# A minibinder for an N-acetyltransferase domain-containing protein

The target is an N-acetyltransferase domain-containing protein.

Target sequence: MPDMLVRLYALPEGRASRLGTDVTIRRALAAERRTVVAWIEERFGSLWAGEAEAALSSTPTRIHIALCKGELSGFACHDVTALGFFGPTGVDEARRGRGIGEALLFESLSAMRAAGYAYAIIGGVGPADFYARAVGAVEIPDSTPGIYADMLSPDETGT

Starting binder: SEAAYERSFALAYRYLRRIFERLSRRSDNLSDDEIEALIREVARPPYDRFLAELGGSPAALRERYR

This is the structural model for those sequences.
Amino acid sequence: MPDMLVRLYALPEGRASRLGTDVTIRRALAAERRTVVAWIEERFGSLWAGEAEAALSSTPTRIHIALCKGELSGFACHDVTALGFFGPTGVDEARRGRGIGEALLFESLSAMRAAGYAYAIIGGVGPADFYARAVGAVEIPDSTPGIYADMLSPDETGT
Amino acid sequence: SEAAYERSFALAYRYLRRIFERLSRRSDNLSDDEIEALIREVARPPYDRFLAELGGSPAALRERYR
């Protein structure tokens, strides 16, 4: 899975207006830490839950959440894997196909642009076409395994 | 801020250089000029801005952000 680079100064127009009125995208609050981390661990595993926990330790938090009718439905972190990185990000399986992932991506990248960043790096990208079409991301050739080389394995996560 | 912008460029530059140097060792022996061209292709226009601020010298850019 390659890494990708987003040119934040050339981000396309936002897509939040295409979400239904029942979807809210916002930064998670510090008080929501235990709920958000547990929700992520259950659906996406301990590595992403660990990164999300780190994102919740700063003010403002470095994690956006999606709420559908008040129910946690997705998340996206920035500046967690490393400074200048986007991710991890995930959408609840039952809520996919509604543009929530794209909205989370745009909100996270917009926050990085507003902080003055010229670039965001997306590490270990699965759906490269999605990022390319949504935000103009470009592949970084031969970037596997990138920053994740020789990472400690979570050997107790139900292999 | 302008400091965050330069920091963001520096982080991207270092990461890209590390990746392309690994590529060079693994499959192709890329010259420093070829590595800089690969970085520029991904990271322009800010690459061109910071290069110009250092007198157009890729060696100075590499030293500044090593």
């Amino acid at each position: 899975m390659p890494d990708m680079l987003v040119r934040l100064y050339a981000l396309p127009e936002g897509r939040a207006s295409r979400l239904g009125t029942d979807v809210t995208i916002r930064r998670a609050l510090a008080a929501e830490r235990r709920t958000v981390v547990a929700w992520i661990e259950e659906r996406f595993g301990s590595l992403w839950a660990g990164e999300a926990e780190a994102a919740l330790s700063s003010t403002p938090t470095r994690i956006h959440i999606a709420l559908c009718k008040g129910e946690l439905s997705g998340f996206a972190c920035h500046d967690v894997t490393a400074l200048g990185f986007f991710g991890p990000t995930g959408v609840d399986e039952a809520r996919r196909g509604r543009g929530i992932g794209e909205a989370l991506l745009f909100e996270s990248l917009s926050a990085m642009r507003a902080a003055g960043y010229a670039y965001a790096i997306i590490g270990g990208v699965g759906p490269a076409d999605f990022y390319a079409r949504a935000v103009g991301a470009v592949e970084i050739p031969d970037s596997t395994p990138g920053i994740y080389a020789d990472m400690l394995s979570p050997d107790e996560t139900g292999t | 801020s302008e400091a965050a912008y330069e920091r963001s460029f520096a982080l991207a530059y270092r990461y890209l250089r590390r990746i392309f140097e690994r590529l060079s060792r693994r499959s192709d022996n890329l010259s420093d000029d070829e590595i800089e061209a690969l970085i520029r292709e991904v990271a322009r226009p800010p690459y061109d801005r910071f290069l110009a601020e250092l007198g157009g010298s890729p060696a100075a850019l590499r030293e500044r952000y090593r």

None of these binders has been made or assayed; all structures and binding effects are predictions.

## Along the first helix

Round 1 changes binder Tyr5 to Ser. The starting design cannot be placed reliably on the target, so its contacts are unknown. Here's what the replacement does: it lowers predicted affinity. The variant has no dependable placement either, leaving the cause open.

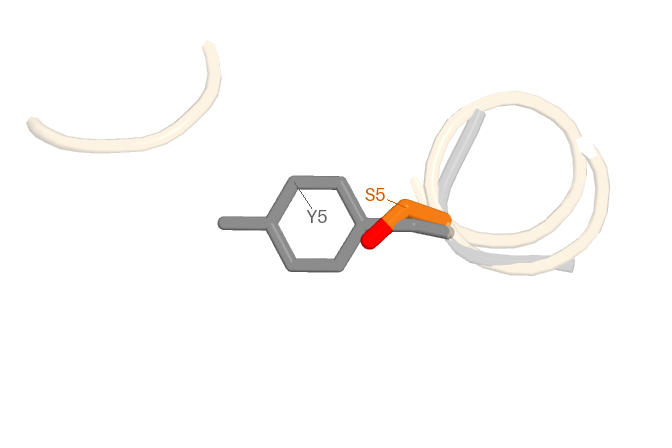
Tyr5 to Ser, with the old binder overlaid on the new pose, the old side chain gray, the new one orange, and no target residue (blue elsewhere) near enough to draw. Only one of the repeated predictions is pictured each time, with dashes for its possible hydrogen bonds; some don't hold up in repeat predictions, and the text doesn't count them.

Round 2 changes binder Phe20 to Leu. Upon this replacement, the complex is predicted to form less readily. Losing aromatic surface may matter, but there are no trustworthy contacts to check.

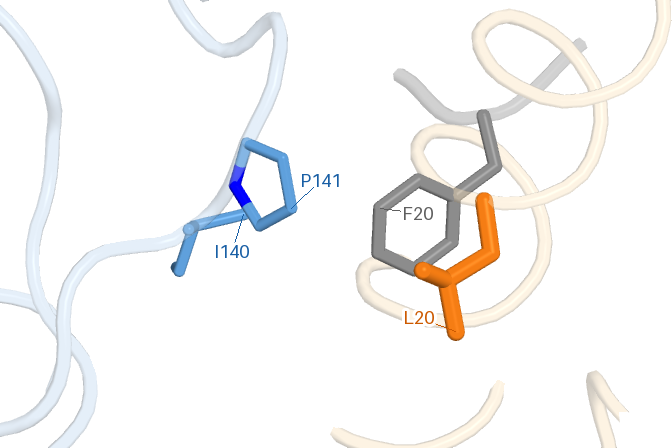
Phe20 to Leu, with target Ile140 and Pro141.

Round 3 changes binder Leu16 to Ile and Phe20 to Met. The takeaway is that predicted binding deteriorates. Isoleucine generally suits helices less well than leucine, though this pair cannot assign blame.

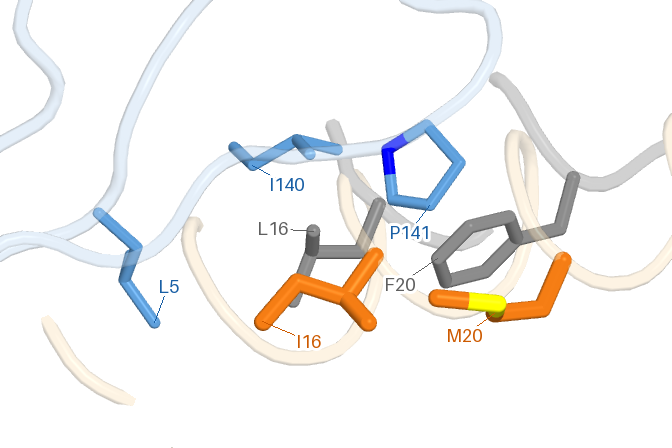
Leu16 to Ile and Phe20 to Met, with target Leu5, Ile140 and Pro141.

Round 4 changes binder Arg22 to Tyr, trading a positive charge for a ring. In a word, the predicted effect is neutral. The binder's placement stays uncertain, and the replacement is not kept.

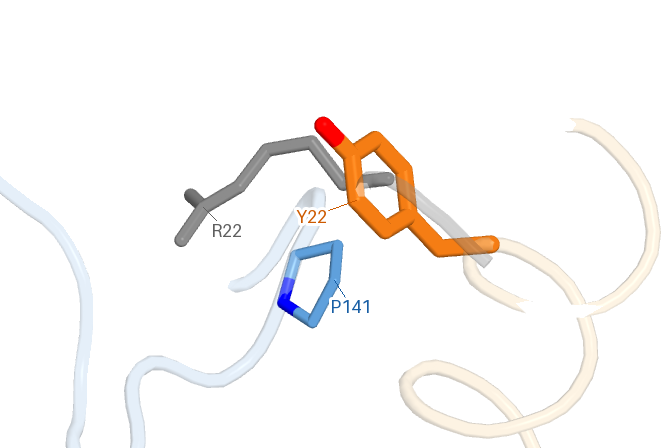
Arg22 to Tyr, with target Pro141 and the old binder overlaid on the new pose.

Round 5 changes binder Ala12 to Ser and Ile19 to Arg. This variant is expected to bind less tightly than the running best. Both replacements add polarity, and either might spoil a nonpolar face of the helix.

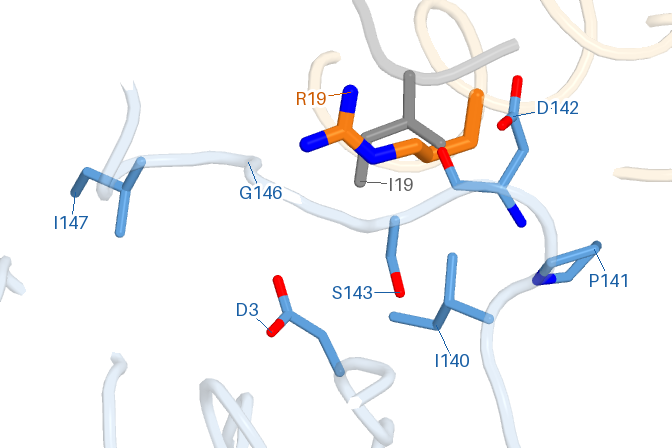
Ile19 to Arg, with target residues including Asp3, Ile140 and Asp142.

Round 6 changes binder Phe9 to Pro. The replacement lowers modelled affinity. Proline lacks the backbone NH that helical hydrogen bonding needs, so it may distort the helix.

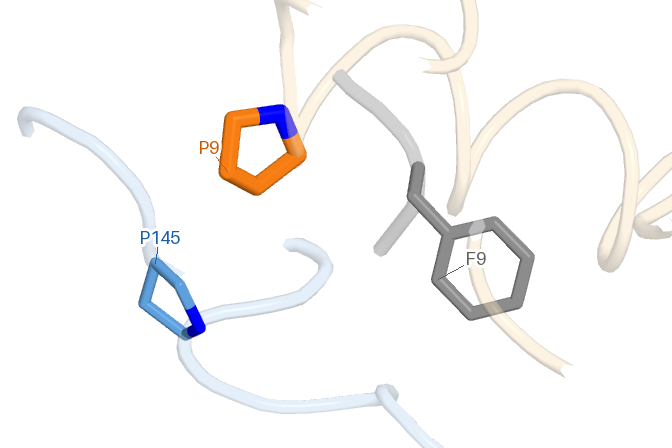
Phe9 to Pro, with target Pro145 and the old binder overlaid on the new pose.

Round 7 changes binder Phe20 to Met alone. The complex is predicted to form less readily, and the start remains the running best. Neither leucine nor methionine matches phenylalanine, suggesting that the ring's shape matters beyond its hydrophobicity.

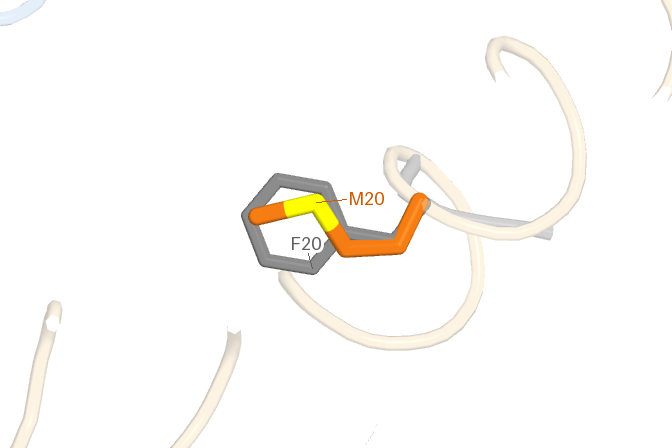
Phe20 to Met, with the old binder overlaid on the new pose and no target residue near enough to draw.

## The end of the second helix and its loop

Round 8 changes binder Arg44 to Gly, in the loop after the second helix, where the arginine's partners are unknown. Here's the takeaway: predicted binding improves greatly, making this the running best. The binder now has a credible placement, with Gly44 just grazing target Tyr9. So little contact suggests an indirect benefit: glycine may allow a backbone turn that other residues resist, or remove obstructing bulk.

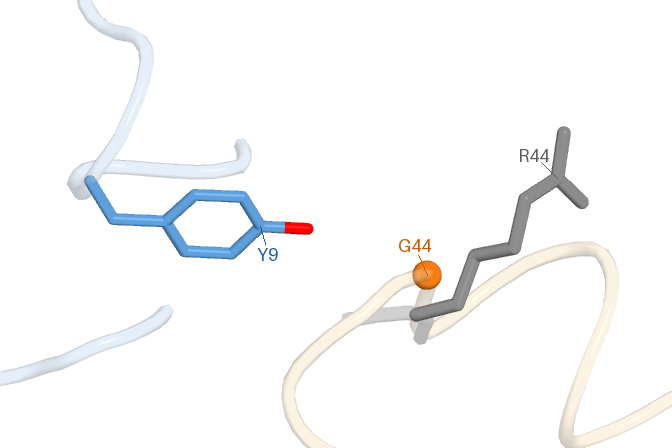
Arg44 to Gly, with target Tyr9.

Round 9 changes binder Ala43 to Tyr. The alanine ends the second helix, resting against target Tyr119 and hydrogen bonding through its backbone to target Tyr9 and Tyr119. Summed up briefly, the prediction is far worse. The binder can no longer be placed reliably, probably because a large ring cannot fit where a methyl group sits so close to the target.

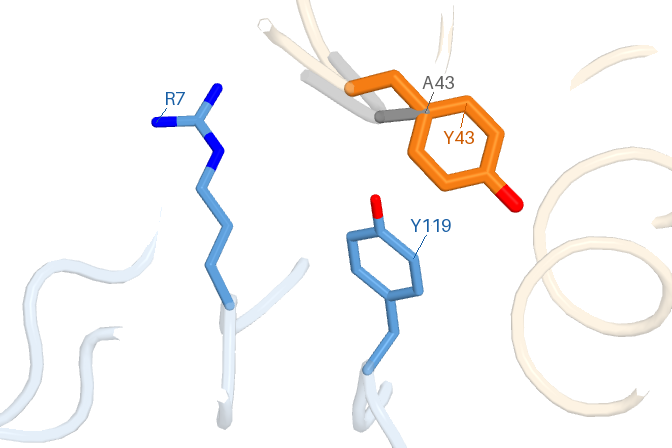
Ala43 to Tyr, with target Arg7 and Tyr119.

## Across the faces of both helices

Round 10 changes Arg7 to Phe and Phe9 to Tyr in the binder's first helix. The arginine has no lasting target contact, while Phe9 lies against target Tyr119. This variant is predicted to bind far less tightly than the running best.

The new Phe7 meets target Leu83 and Tyr117, and binder Tyr9 still touches target Tyr119. However, binder Leu11 switches from target Leu83 to Ile121, and binder Arg22 loses its hydrogen bond to the backbone of target Pro145. Either replacement may have shifted the helix; added contacts need not help.

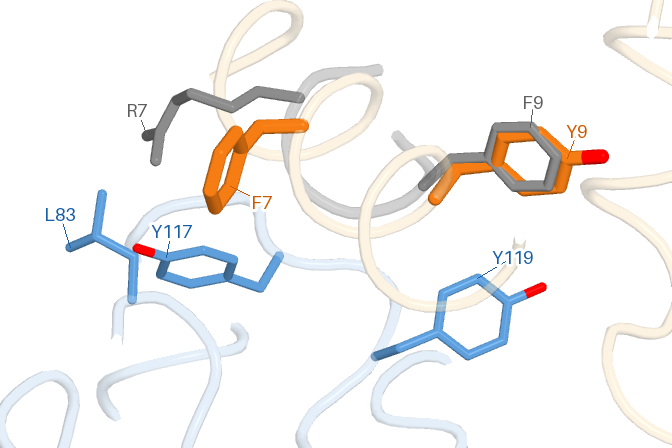
Arg7 to Phe and Phe9 to Tyr, with target Leu83, Tyr117 and Tyr119.

Round 11 changes binder Glu41 to Met, in the second helix, where the glutamate's backbone hydrogen bonds to target Arg7. Here's what this does: it sharply lowers predicted affinity. That bond survives, while the distant one from binder Arg22 to target Pro145 disappears. Losing negative charge near an arginine could contribute, but the local contacts do not explain the drop.

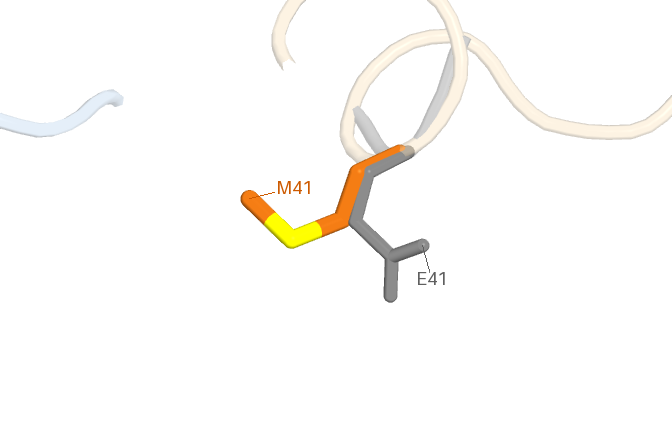
Glu41 to Met, with no target residue near enough to draw.

Round 12 changes binder Leu23 to Gln, late in the first helix, where leucine presses against target Asp142. Upon this replacement, the complex is predicted to form more readily, and the variant becomes the running best. Gln23 keeps the contact and adds a hydrogen bond to the aspartate, while binder Arg26 gains one to the backbone of target Thr144. The amide probably helps by giving the carboxylate a polar partner, which leucine cannot provide.

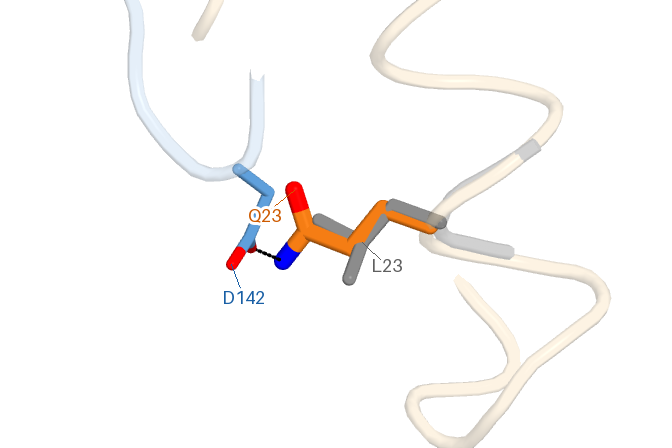
Leu23 to Gln, with target Asp142.

Round 13 changes binder Val42 to Asp, in the second helix. Valine touches target Leu5, and its backbone hydrogen bonds to target Arg7. The takeaway is that computed binding deteriorates badly. The backbone bond stays, but the Leu5 contact goes, and binder Ser8, Leu11 and Tyr15 lose their packing against target Ala118, Leu83 and Phe85, respectively. A charge in this nonpolar spot likely unsettles the wider interface.

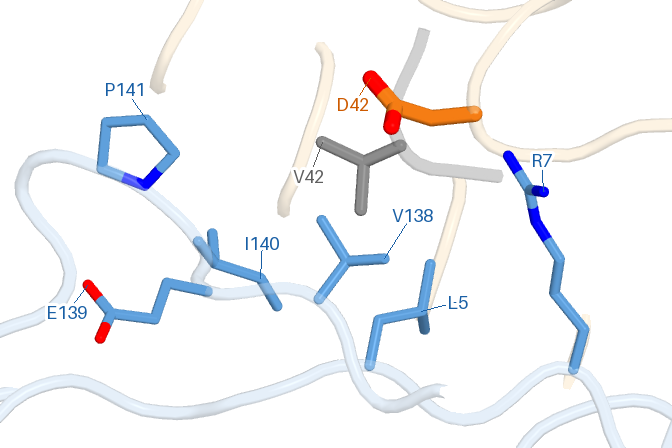
Val42 to Asp, with target residues including Leu5, Arg7 and Ile140.

Round 14 changes binder Tyr5 to Phe and Val42 to Leu. Tyr5 lies against target Ala118 and shares a backbone-to-backbone hydrogen bond with target Gly116; Val42 contacts target Leu5 and Arg7. In a word, the prediction is better, and both replacements join the running best.

Phe5 keeps the tyrosine's contacts, suggesting that the hydroxyl is dispensable. Leu42 keeps the backbone bond but loses the Leu5 contact, and binder Arg26 lets go of target Thr144. These contacts do not explain the gain, and neither replacement can be credited alone.

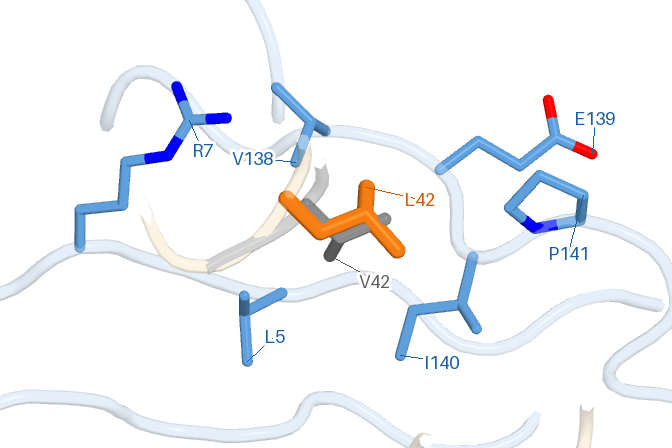
Val42 to Leu, with target residues including Leu5, Arg7 and Ile140.

## Against the target's loops

Round 15 changes binder Tyr15 to Arg and Ile19 to Asn, midway along the first helix. Tyr15 hydrogen bonds to target Asp3 and nestles against it, Phe85 and Ile121; Ile19 touches target Ile140 and Ser143. This variant is expected to bind less tightly than the running best.

Arg15 keeps target Phe85 and Ile121 but loses Asp3, despite their opposite charges, and Asn19 only skims the target's loop. Binder Arg22 also stops packing against target Pro145. A new salt bridge from binder Arg26 to target Asp142 apparently cannot offset the looser fit.

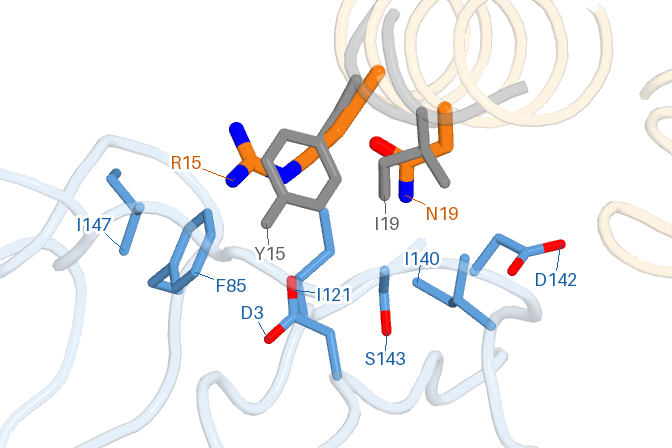
Tyr15 to Arg and Ile19 to Asn, with target residues including Asp3, Phe85, Ile121 and Ile140.

Round 16 changes binder Gly44 to Pro, where glycine brushes target Tyr9. The replacement greatly lowers predicted affinity. The backbone of Pro44 gains a hydrogen bond to that tyrosine as binder Ala43 loses its own, and contacts along the first helix rearrange. With arginine and proline both far behind glycine, this loop probably needs glycine's backbone freedom or small size.

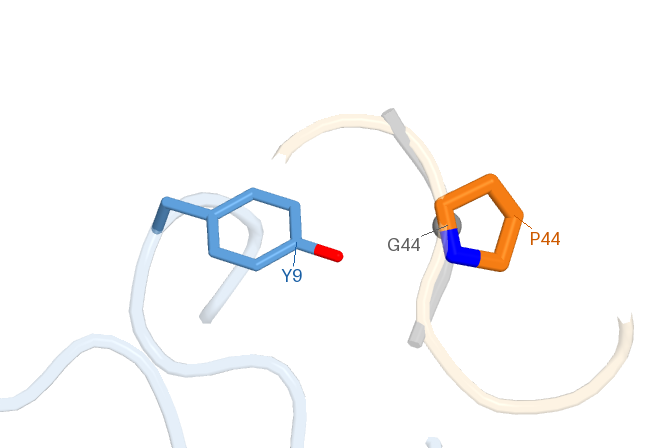
Gly44 to Pro, with target Tyr9.

Round 17 changes binder Arg22 to Asp. The arginine leans on target Pro145 and hydrogen bonds to the backbones of target Asp142 and Pro145. The complex is predicted to form about as readily, so the running best stands.

Asp22 makes no lasting target contact, but binder Tyr15 gains packing and a hydrogen bond with target Ile147, and binder Phe20 takes over from Ile19 against target Ile140. These shifts may compensate, or the arginine's bonds may be worth little, which would also fit the earlier tyrosine result.

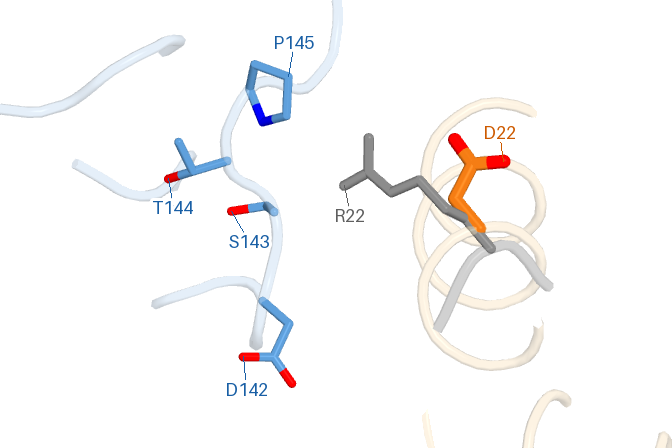
Arg22 to Asp, with target Asp142, Ser143, Thr144 and Pro145.

Round 18 changes binder Leu16 to Ala, where leucine rests against target Ile140. Here's the takeaway: predicted binding deteriorates. Alanine has no steady contact with the target. Binder Tyr15 and Phe20 now touch target Ile140, but they apparently cannot make up for the leucine's nonpolar bulk.

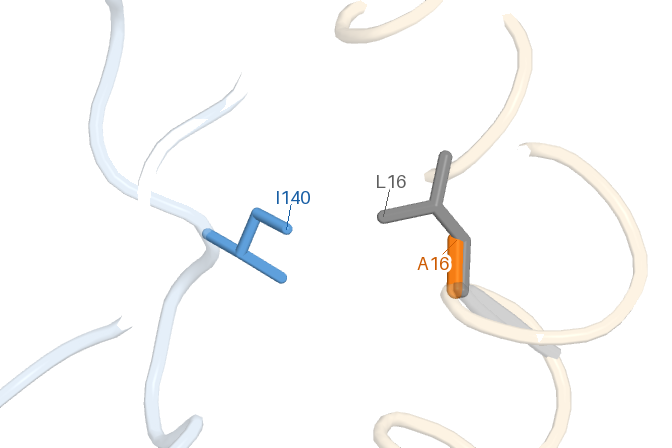
Leu16 to Ala, with target Ile140.

## The whole interface

The best design comes from round 14 and carries Tyr5 to Phe, Leu23 to Gln, Val42 to Leu and Arg44 to Gly. It is predicted to bind far better than the start, through a confidently modelled interface.

Final binder: SEAAFERSFALAYRYLRRIFERQSRRSDNLSDDEIEALIRELAGPPYDRFLAELGGSPAALRERYR

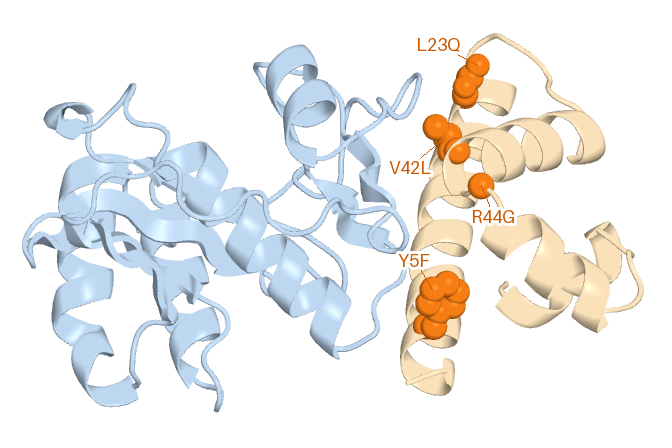
The final complex, with the target pale blue, the binder pale orange and side chains that differ from the start as orange spheres.

The predictions favor a first helix with a largely nonpolar face. Binder Phe5 covers target Ala118, binder Phe9 and Ala12 meet target Tyr119, and binder Leu16, Ile19 and Phe20 gather around target Ile140 and Pro141. Single replacements support rings at positions 5 and 20 and bulk at 16. Hydrogen-bond donors suit the target's Asp142 and Asp3, served by binder Gln23 and Tyr15, although only the glutamine's benefit is isolated. Binder position 22 is tolerant.

Around the end of the binder's second helix, whose backbone bonds to target Arg7, Tyr9 and Tyr119, the predictions favor glutamate at 41, an aliphatic side chain at 42, a small one at 43 and glycine at 44. They argue against methionine at 41, negative charge at 42, a bulky ring at 43, arginine or proline at 44, and proline at 9.